Q: The target is the bacteriocin aureocin A53 from Paenibacillus: MIAKIIAYIIKYGSKAWDVIKVAIGSAWSSFKAAWDAGVWKATQWLVERSVYVEIIYEALKAVFGDN

The starting antibody Fv, numbered sequentially along each chain, is: VH: QVQLVQSGAEVKKPGASVKVSCKASGYTFTEFFMHWVRQAPGQGLEWVGWIEPEEGITFYAQKFRGRVTMTRDTSISTAYMELSRLRSDDTAVYYCARLDIEVLGLAFDYWGRGTLVTVSS VL: QAVLTQPPSVSGAPGQRVTISCTGSSSKIGASDPVHWYQQLPGTAPKLLIYGNNKRPSGVPDRFSGSKSGTSASLAITGLQAEDEADYYCQSEEGVGVAVVFGGGTQLTVL

Computed backbone of the complex, before any changes:
Amino acid sequence: MIAKIIAYIIKYGSKAWDVIKVAIGSAWSSFKAAWDAGVWKATQWLVERSVYVEIIYEALKAVFGDN
Amino acid sequence: QVQLVQSGAEVKKPGASVKVSCKASGYTFTEFFMHWVRQAPGQGLEWVGWIEPEEGITFYAQKFRGRVTMTRDTSISTAYMELSRLRSDDTAVYYCARLDIEVLGLAFDYWGRGTLVTVSS
Amino acid sequence: QAVLTQPPSVSGAPGQRVTISCTGSSSKIGASDPVHWYQQLPGTAPKLLIYGNNKRPSGVPDRFSGSKSGTSASLAITGLQAEDEADYYCQSEEGVGVAVVFGGGTQLTVL
Repeated sequence: MIAKIIAYIIKYGSKAWDVIKVAIGSAWSSFKAAWDAGVWKATQWLVERSVYVEIIYEALKAVFGDN
Repeated sequence: QVQLVQSGAEVKKPGASVKVSCKASGYTFTEFFMHWVRQAPGQGLEWVGWIEPEEGITFYAQKFRGRVTMTRDTSISTAYMELSRLRSDDTAVYYCARLDIEVLGLAFDYWGRGTLVTVSS
Repeated sequence: QAVLTQPPSVSGAPGQRVTISCTGSSSKIGASDPVHWYQQLPGTAPKLLIYGNNKRPSGVPDRFSGSKSGTSASLAITGLQAEDEADYYCQSEEGVGVAVVFGGGTQLTVL
């Protein structure tokens, strides 16, 4: 799931962040800060906060996934 | 027992295209990025790009944008790299390599044996 | 597109210790970006040697070690053996696109 989240953010940019912001609320700013520090940091953020991984992935897939 | 099995060597003329395959086994193909890295004879490693196999999302090094296309077929766990408008300085061994983003921190833990592509007139 | 600087060659005698440096600017290797190392024996694919700055995969002897300080990383090989004669590459993340960058490579000769 983490690889797919990262790929969605790279492809859809700000549109992906709009979805993430709705999906995880106030936690989004912490995740965005990790992303801005590097993909390794963003990966660590997700590994340490695994409850958000499925929430973010399913939200991105619902908006951008193949239909 | 992860394996990445690549297609055989290719000889091409300038201006042609080549499509190299990389068949994955021993793991869930759709869970990992697949990267392509090339190496010209006597030269270092050069990153070409990646594909995320489930969503089909790609990202290419700037040098190759417009000439490279990466695809996959998830039903046979196979990634492809196609390079068009070949020229002699595209002669290289082309490797596929698996990236384990969760465990190894953007390291390539398994590599194919490489596919030699020779471009000559 | 090699943006990581490695010495082009190093040499050592059997039993000696050698080091290979890998250096980038702060825009290419940040202080928190992990560095990975690969060994490429003649005629073979690269093999992961060190990951996450200093971790060894299973099957890599403990005479191989890595370290990182700021934007500079180092691979150390102790007890140098003839079979260590190979090319060595460092690798790190480039920016935020899961793009990677390799060092130019270092040819290790065992005398």

A: All structures and binding effects here are predicted from computer models, not measured.

Q: Light G30, in CDR-L1, has no consistent contact with the target. Suppose someone swaps in light G30R. Is that a predicted upgrade for binding?

A: No, more of a wash. The arginine rests against target A37 and hydrogen-bonds to the backbone of target D36. Pinning down a long, flexible side chain may cost about as much as these contacts return. The starting design remains the reference, the best design so far.

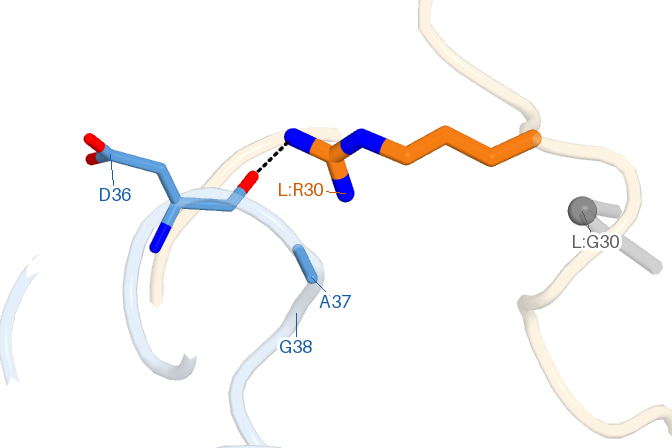
Light G30R is shown near target D36, A37 and G38, with the old residue gray, the new one orange and the target's residues blue. Dashes in these pictures mark polar contacts in a single prediction; only those that persist from model to model count as bonds in the text.

Q: Heavy I57, in CDR-H2, lies against target A7, Y8 and K11. In the model, does heavy I57D tighten or loosen the complex?

A: It loosens the modelled complex greatly, so the reference stays. The variant cannot be placed reliably on the target, leaving its contacts unknown. A short, charged aspartate is probably a poor cover for this helix surface, where alanine, the tyrosine ring and the lysine stem all offer nonpolar carbon.

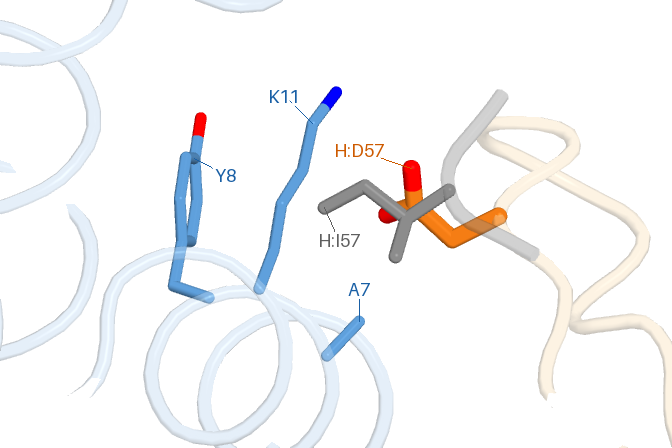
Heavy I57D is shown with target A7, Y8 and K11.

Q: In CDR-H3, heavy I101 packs against target A3, I6 and T43, while heavy L106 grazes target V39. What's the likely effect of heavy I101V + heavy L106E?

A: Likely a loss in predicted binding, and neither replacement is kept. The shorter valine only brushes target I2, I6 and T43. The glutamate meets target W40 and hydrogen-bonds to target T43. Thinner packing, a charge beside a nonpolar patch, or both could be responsible.

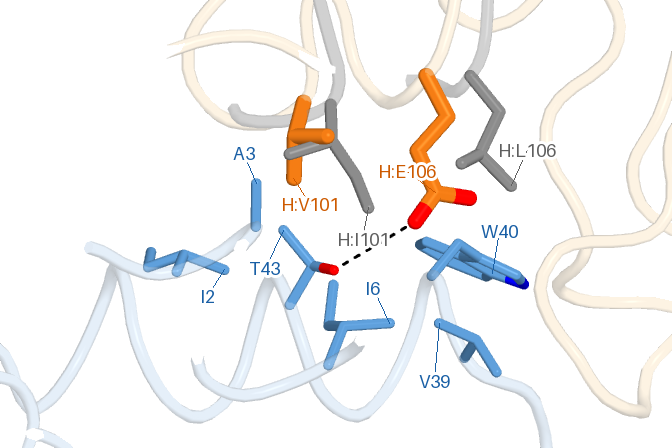
Heavy I101V + heavy L106E is shown with target I2, A3, I6, V39, W40 and T43.

Q: In CDR-L3, light G97 skims target I10 and V39, and light V98 sits against target V39. Does light G97T + light V98L sacrifice binding strength?

A: No, predicted strength improves, and this variant becomes the reference. The leucine spans target I6, I10 and V39, while the threonine skims the same residues the glycine did. Heavy L106 also settles against target W40. Fuller coverage of the hydrophobic patch shared by two target helices is a plausible reason, though the two replacements are not separated here.

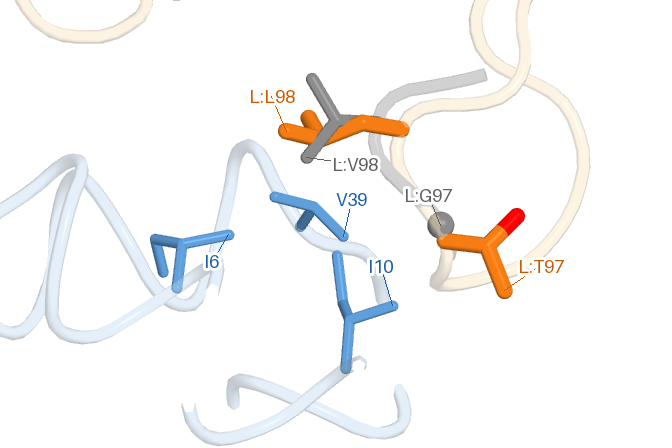
Light G97T + light V98L is shown with target I6, I10 and V39.

Q: Heavy I101 now contacts target I2, A3 and T43. True or false: the heavy I101L variant is predicted to bind less tightly than the reference.

A: False; computed binding is roughly equal. Leucine meets the same target residues, which suggests that a nonpolar side chain of this size serves with either branching pattern. The reference keeps isoleucine.

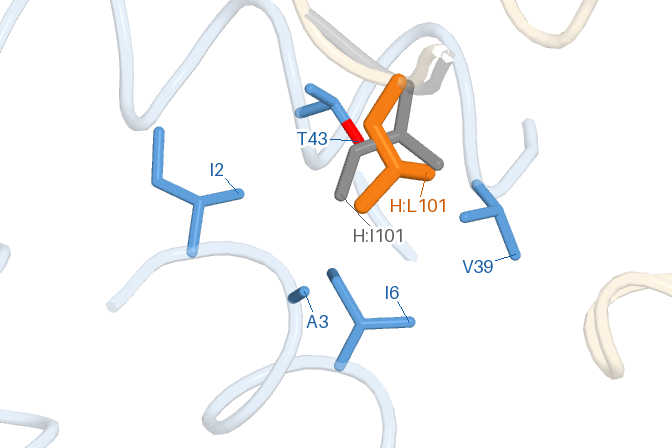
Heavy I101L is shown with target I2, A3, I6, V39 and T43.

Q: Heavy E52, in CDR-H2, rests on target A7. Suppose someone swaps in heavy E52Y. Is that an upgrade for binding?

A: Yes, a predicted upgrade, and it joins the reference. The tyrosine covers target A3, K4 and A7, and nearby heavy E55 gains packing and a salt bridge with target K4. Small alanines leave room for a ring against the helix, which may help in this setting, along with the neighbor's new charge pairing.

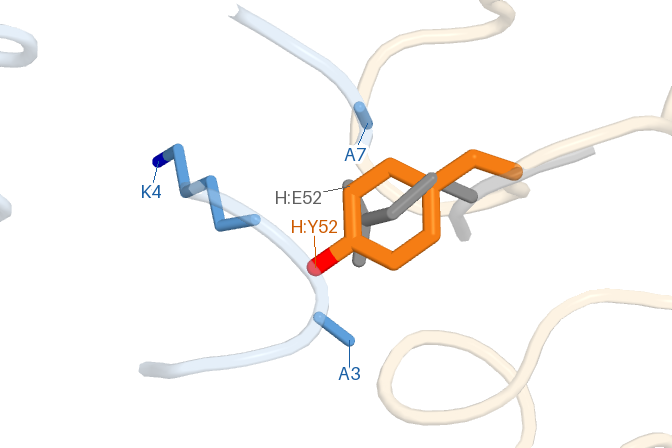
Heavy E52Y is shown with target A3, K4 and A7.

Q: Heavy F33, in CDR-H1, lies across target A3, I6 and A7. In the model, does heavy F33L tighten or loosen the complex?

A: It loosens the modelled complex sharply, so phenylalanine stays. Leucine keeps only a faint contact with target A3. Being hydrophobic is apparently not enough here: the broad ring seems needed to reach this shallow stretch of helix.

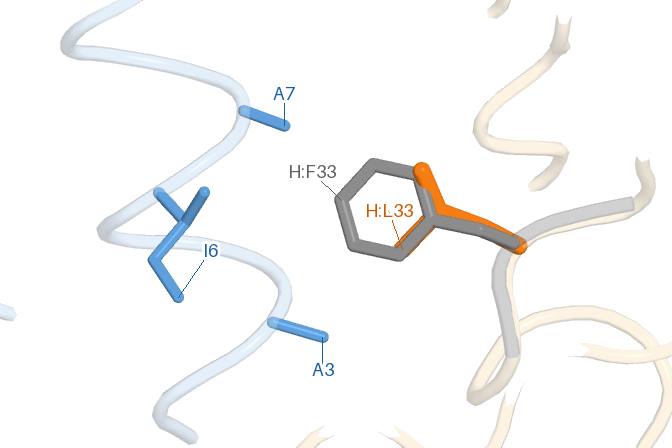
Heavy F33L is shown with target A3, I6 and A7.

Q: Heavy E54, in CDR-H2, leans on target K4 and forms a salt bridge with it. Light L98 contacts target I6, I10 and V39. What's the likely effect of heavy E54D + light L98F?

A: Likely a large loss in predicted binding, leaving the reference unchanged. The aspartate keeps both interactions with target K4, but the phenylalanine holds only target I10 and V39. Packing also disappears between heavy I57 and target Y8, heavy L106 and target W40, and light E93 and target V39. A bulky ring may be nudging the whole interface out of place, although the shorter acid could share the blame.

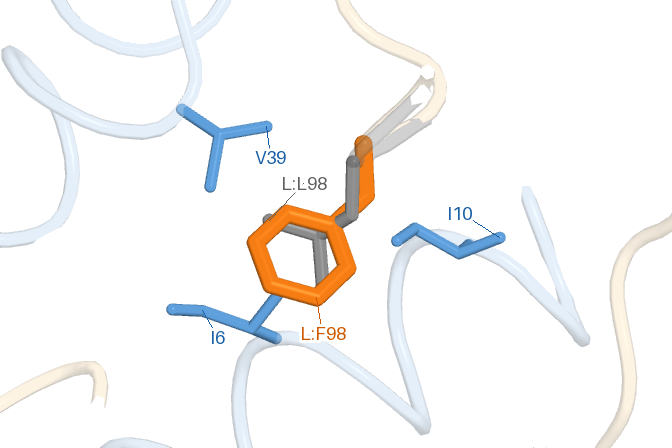
Light L98F is shown with target I6, I10 and V39.

Q: Light G30 still has no regular partner, and light V96, in CDR-L3, rests against target W35. Does light G30R + light V96N sacrifice binding strength?

A: No, computed strength improves, and both replacements enter the reference. The arginine packs against target A37 and the asparagine against target W35, each hydrogen-bonding to its partner's backbone. Backbone carbonyls near the end of a helix are often free to accept such bonds. Since light G30R alone makes little difference to the starting design, the gain may come from the asparagine or from the combination.

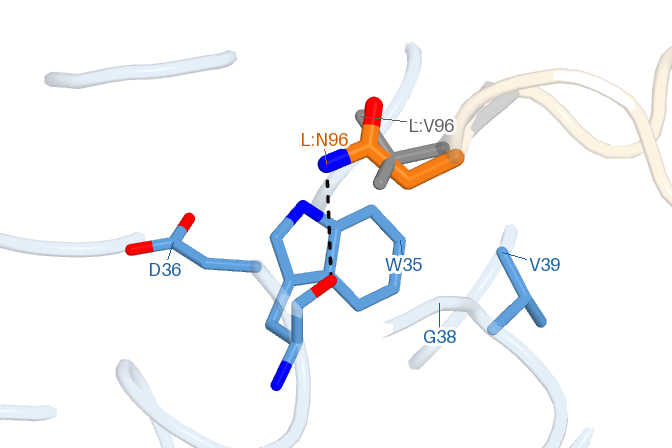
Light V96N is shown with target W35, D36, G38 and V39.

Q: Light S32, in CDR-L1, just reaches target A37 and K41. Light E93, in CDR-L3, lies against target G38 and V39 and hydrogen-bonds to the backbone of target V39 and W40. True or false: light S32M + light E93F is predicted to bind less tightly than the reference.

A: True, it binds less tightly in the model and is set aside. The methionine rests on target K41, but the phenylalanine finds no lasting contact. Heavy I101 gains packing with target T43, and heavy L106 with target V39. These additions probably cannot repay the lost backbone hydrogen bonds, which a phenyl ring cannot reproduce.

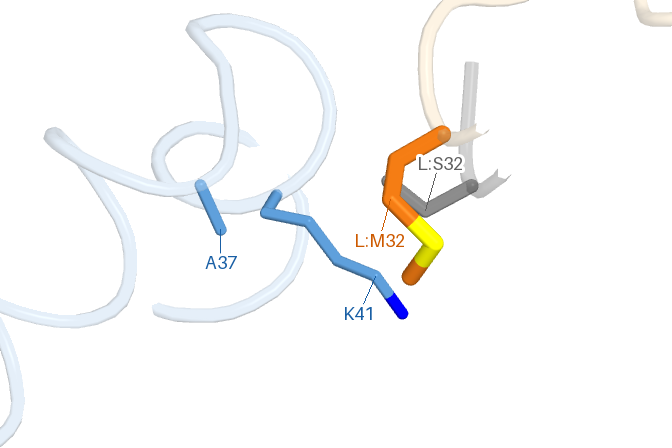
Light S32M is shown with target A37 and K41.

Q: Heavy Y52 covers target A3, K4 and A7, and heavy L106 sits against target W40. Suppose someone swaps in heavy Y52E + heavy L106E. Is that an upgrade for binding?

A: No, a predicted downgrade, and the reference stands. Heavy E52 contacts target K4 and A7, while heavy E106 only grazes target V39 and W40. Heavy E55 loses its salt bridge to target K4, and light E93 loses its packing with target G38 and its bond to the target V39 backbone.

In exchange, heavy W50 meets target A7, and hydrogen bonds link the heavy T30 backbone to target K4 and heavy E55 to target Y57. With changes on both sides of the interface, this variant alone cannot assign the loss.

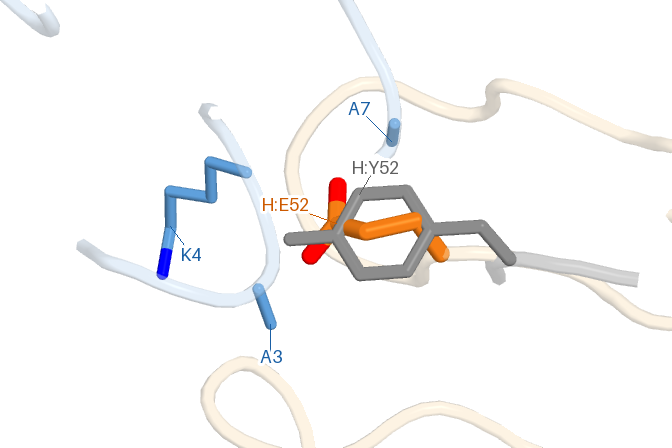
Heavy Y52E is shown with target A3, K4 and A7.

Q: Take heavy Y52E alone, removing that same ring from target A3, K4 and A7. In the model, does it tighten or loosen the complex?

A: Neither; modelled binding is about the same, and the reference keeps tyrosine. The glutamate contacts target K4 and A7. Heavy E55 lets go of target K4, but heavy E31 forms a salt bridge with that lysine and a hydrogen bond to the target M1 backbone, and heavy W50 meets target A7.

These shifts may compensate, so tyrosine's earlier advantage seems to depend on the surrounding sequence. The comparison also points to heavy L106E as the likely liability in the previous pair, perhaps because its charge suits target V39 and W40 poorly.

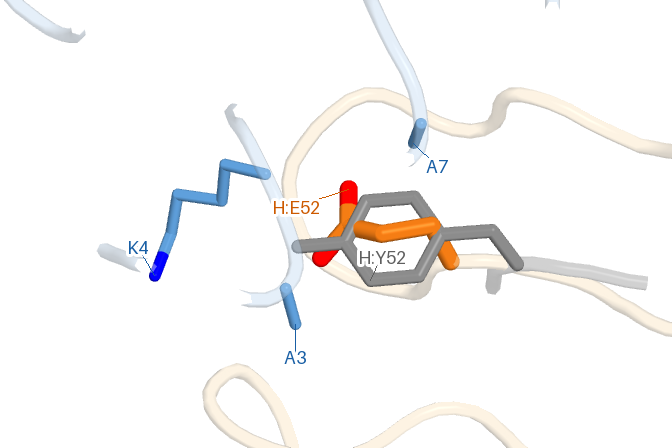
The single replacement heavy Y52E is shown with target A3, K4 and A7.

Q: With heavy Y52 on target A3, K4 and A7, and light T97 lightly touching target I10 and V39, what's the likely effect of heavy Y52D + light T97G?

A: Likely a large loss in predicted binding, so neither is carried forward. The aspartate packs only against target K4 and forms a salt bridge there, while heavy E55 loses both of those interactions. The glycine just skims target I10. The heavy T30 backbone gains a hydrogen bond to target K4, and heavy W50 meets target A7.

Aspartate may be too short to cover target A7 as glutamate and tyrosine do, and glycine may make CDR-L3 more flexible. Their shares of the loss are unresolved.

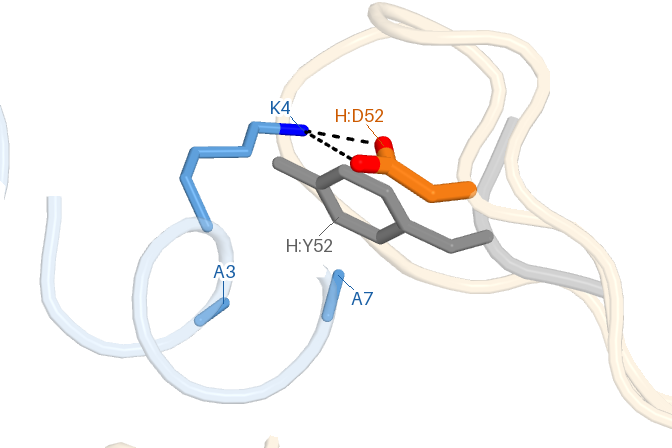
Heavy Y52D is shown with target A3, K4 and A7.

Q: Heavy V103, in CDR-H3, makes only glancing contact with target W40. Does heavy V103I sacrifice binding strength?

A: No, predicted strength is preserved. Isoleucine touches target W40 just as faintly, so its extra carbon probably buries little additional surface. The reference retains valine.

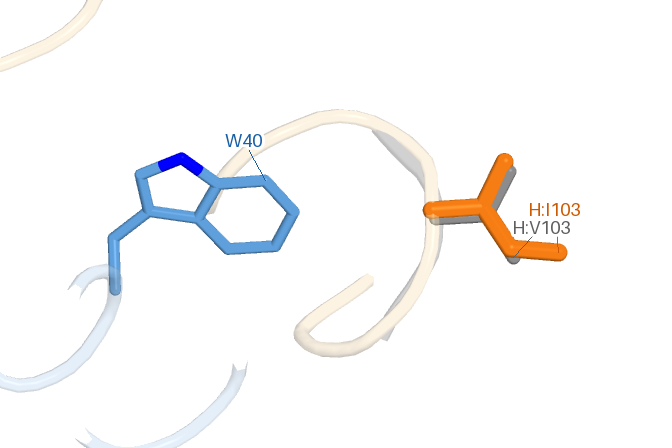
Heavy V103I is shown with target W40.

Q: Heavy Y52 lies over target A3, K4 and A7, and heavy I57 over target A7, Y8 and K11. True or false: heavy Y52S + heavy I57M is predicted to bind less tightly than the reference.

A: True, far less tightly in the model, and the reference holds. The serine scarcely reaches target A7, and the methionine keeps target A7 and K11 but misses Y8. Heavy E55 also loses its packing and hydrogen bond with target Y8, while the bond to the target A37 backbone passes from light R30 to light S32. Together the replacements seem to uncover much of the target's first helix, though neither can be singled out.

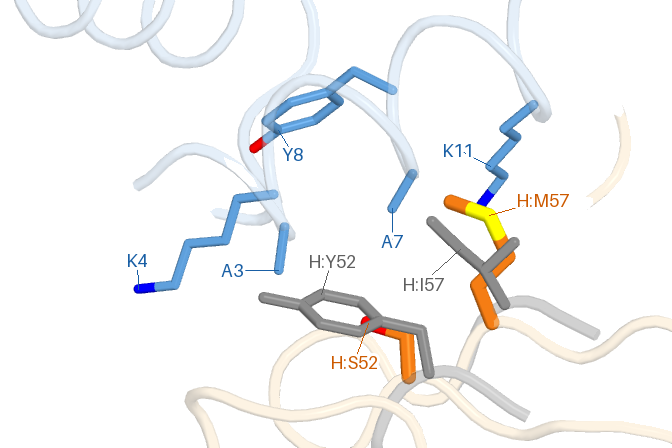
Heavy Y52S + heavy I57M is shown with target A3, K4, A7, Y8 and K11.

Q: Which design is the best overall?

A: The one carrying heavy E52Y + light G30R + light V96N + light G97T + light V98L. It is predicted to bind far better than the starting design, and its interface is modelled with confidence.

Its sequence is: VH: QVQLVQSGAEVKKPGASVKVSCKASGYTFTEFFMHWVRQAPGQGLEWVGWIYPEEGITFYAQKFRGRVTMTRDTSISTAYMELSRLRSDDTAVYYCARLDIEVLGLAFDYWGRGTLVTVSS VL: QAVLTQPPSVSGAPGQRVTISCTGSSSKIRASDPVHWYQQLPGTAPKLLIYGNNKRPSGVPDRFSGSKSGTSASLAITGLQAEDEADYYCQSEEGNTLAVVFGGGTQLTVL

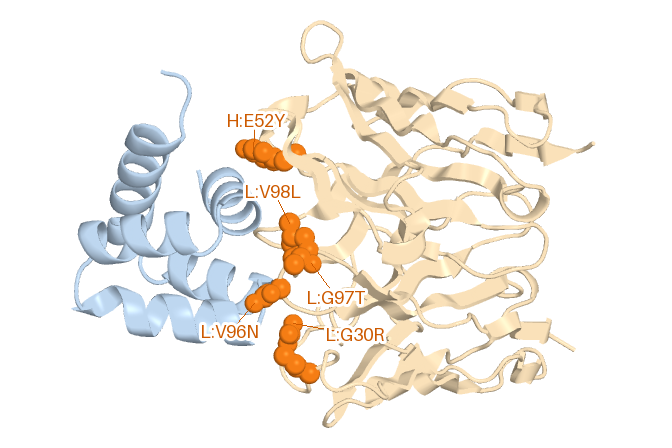
The whole final complex is shown with the target pale blue, the binder pale orange and the side chains that differ from the start as orange spheres.

Q: What does this target want from a binder?

A: Along the target's first helix, the predictions favor broad nonpolar cover: an aromatic ring at heavy 33, isoleucine at heavy 57, and isoleucine or leucine at heavy 101. Heavy 52 does best with enough reach to cover target A7, as tyrosine or, in the final setting, glutamate. Beside these, acidic heavy E54 and E55 pair with target K4.

Over target I6, I10 and V39, the favored choice is leucine at light 98 together with threonine at light 97, while nonpolar heavy L106 meets target W40. The target backbone from W35 to W40 suits hydrogen-bonding partners, supplied by light E93, N96 and R30.

The predictions argue against aspartate at heavy 57, losing the ring at heavy 33, and glutamate at heavy 106. Paired replacements also cast doubt on short side chains at heavy 52 or 101 and phenylalanine at light 93 or 98. Overall, they favor adding contacts while keeping the nonpolar cover and backbone hydrogen bonds intact.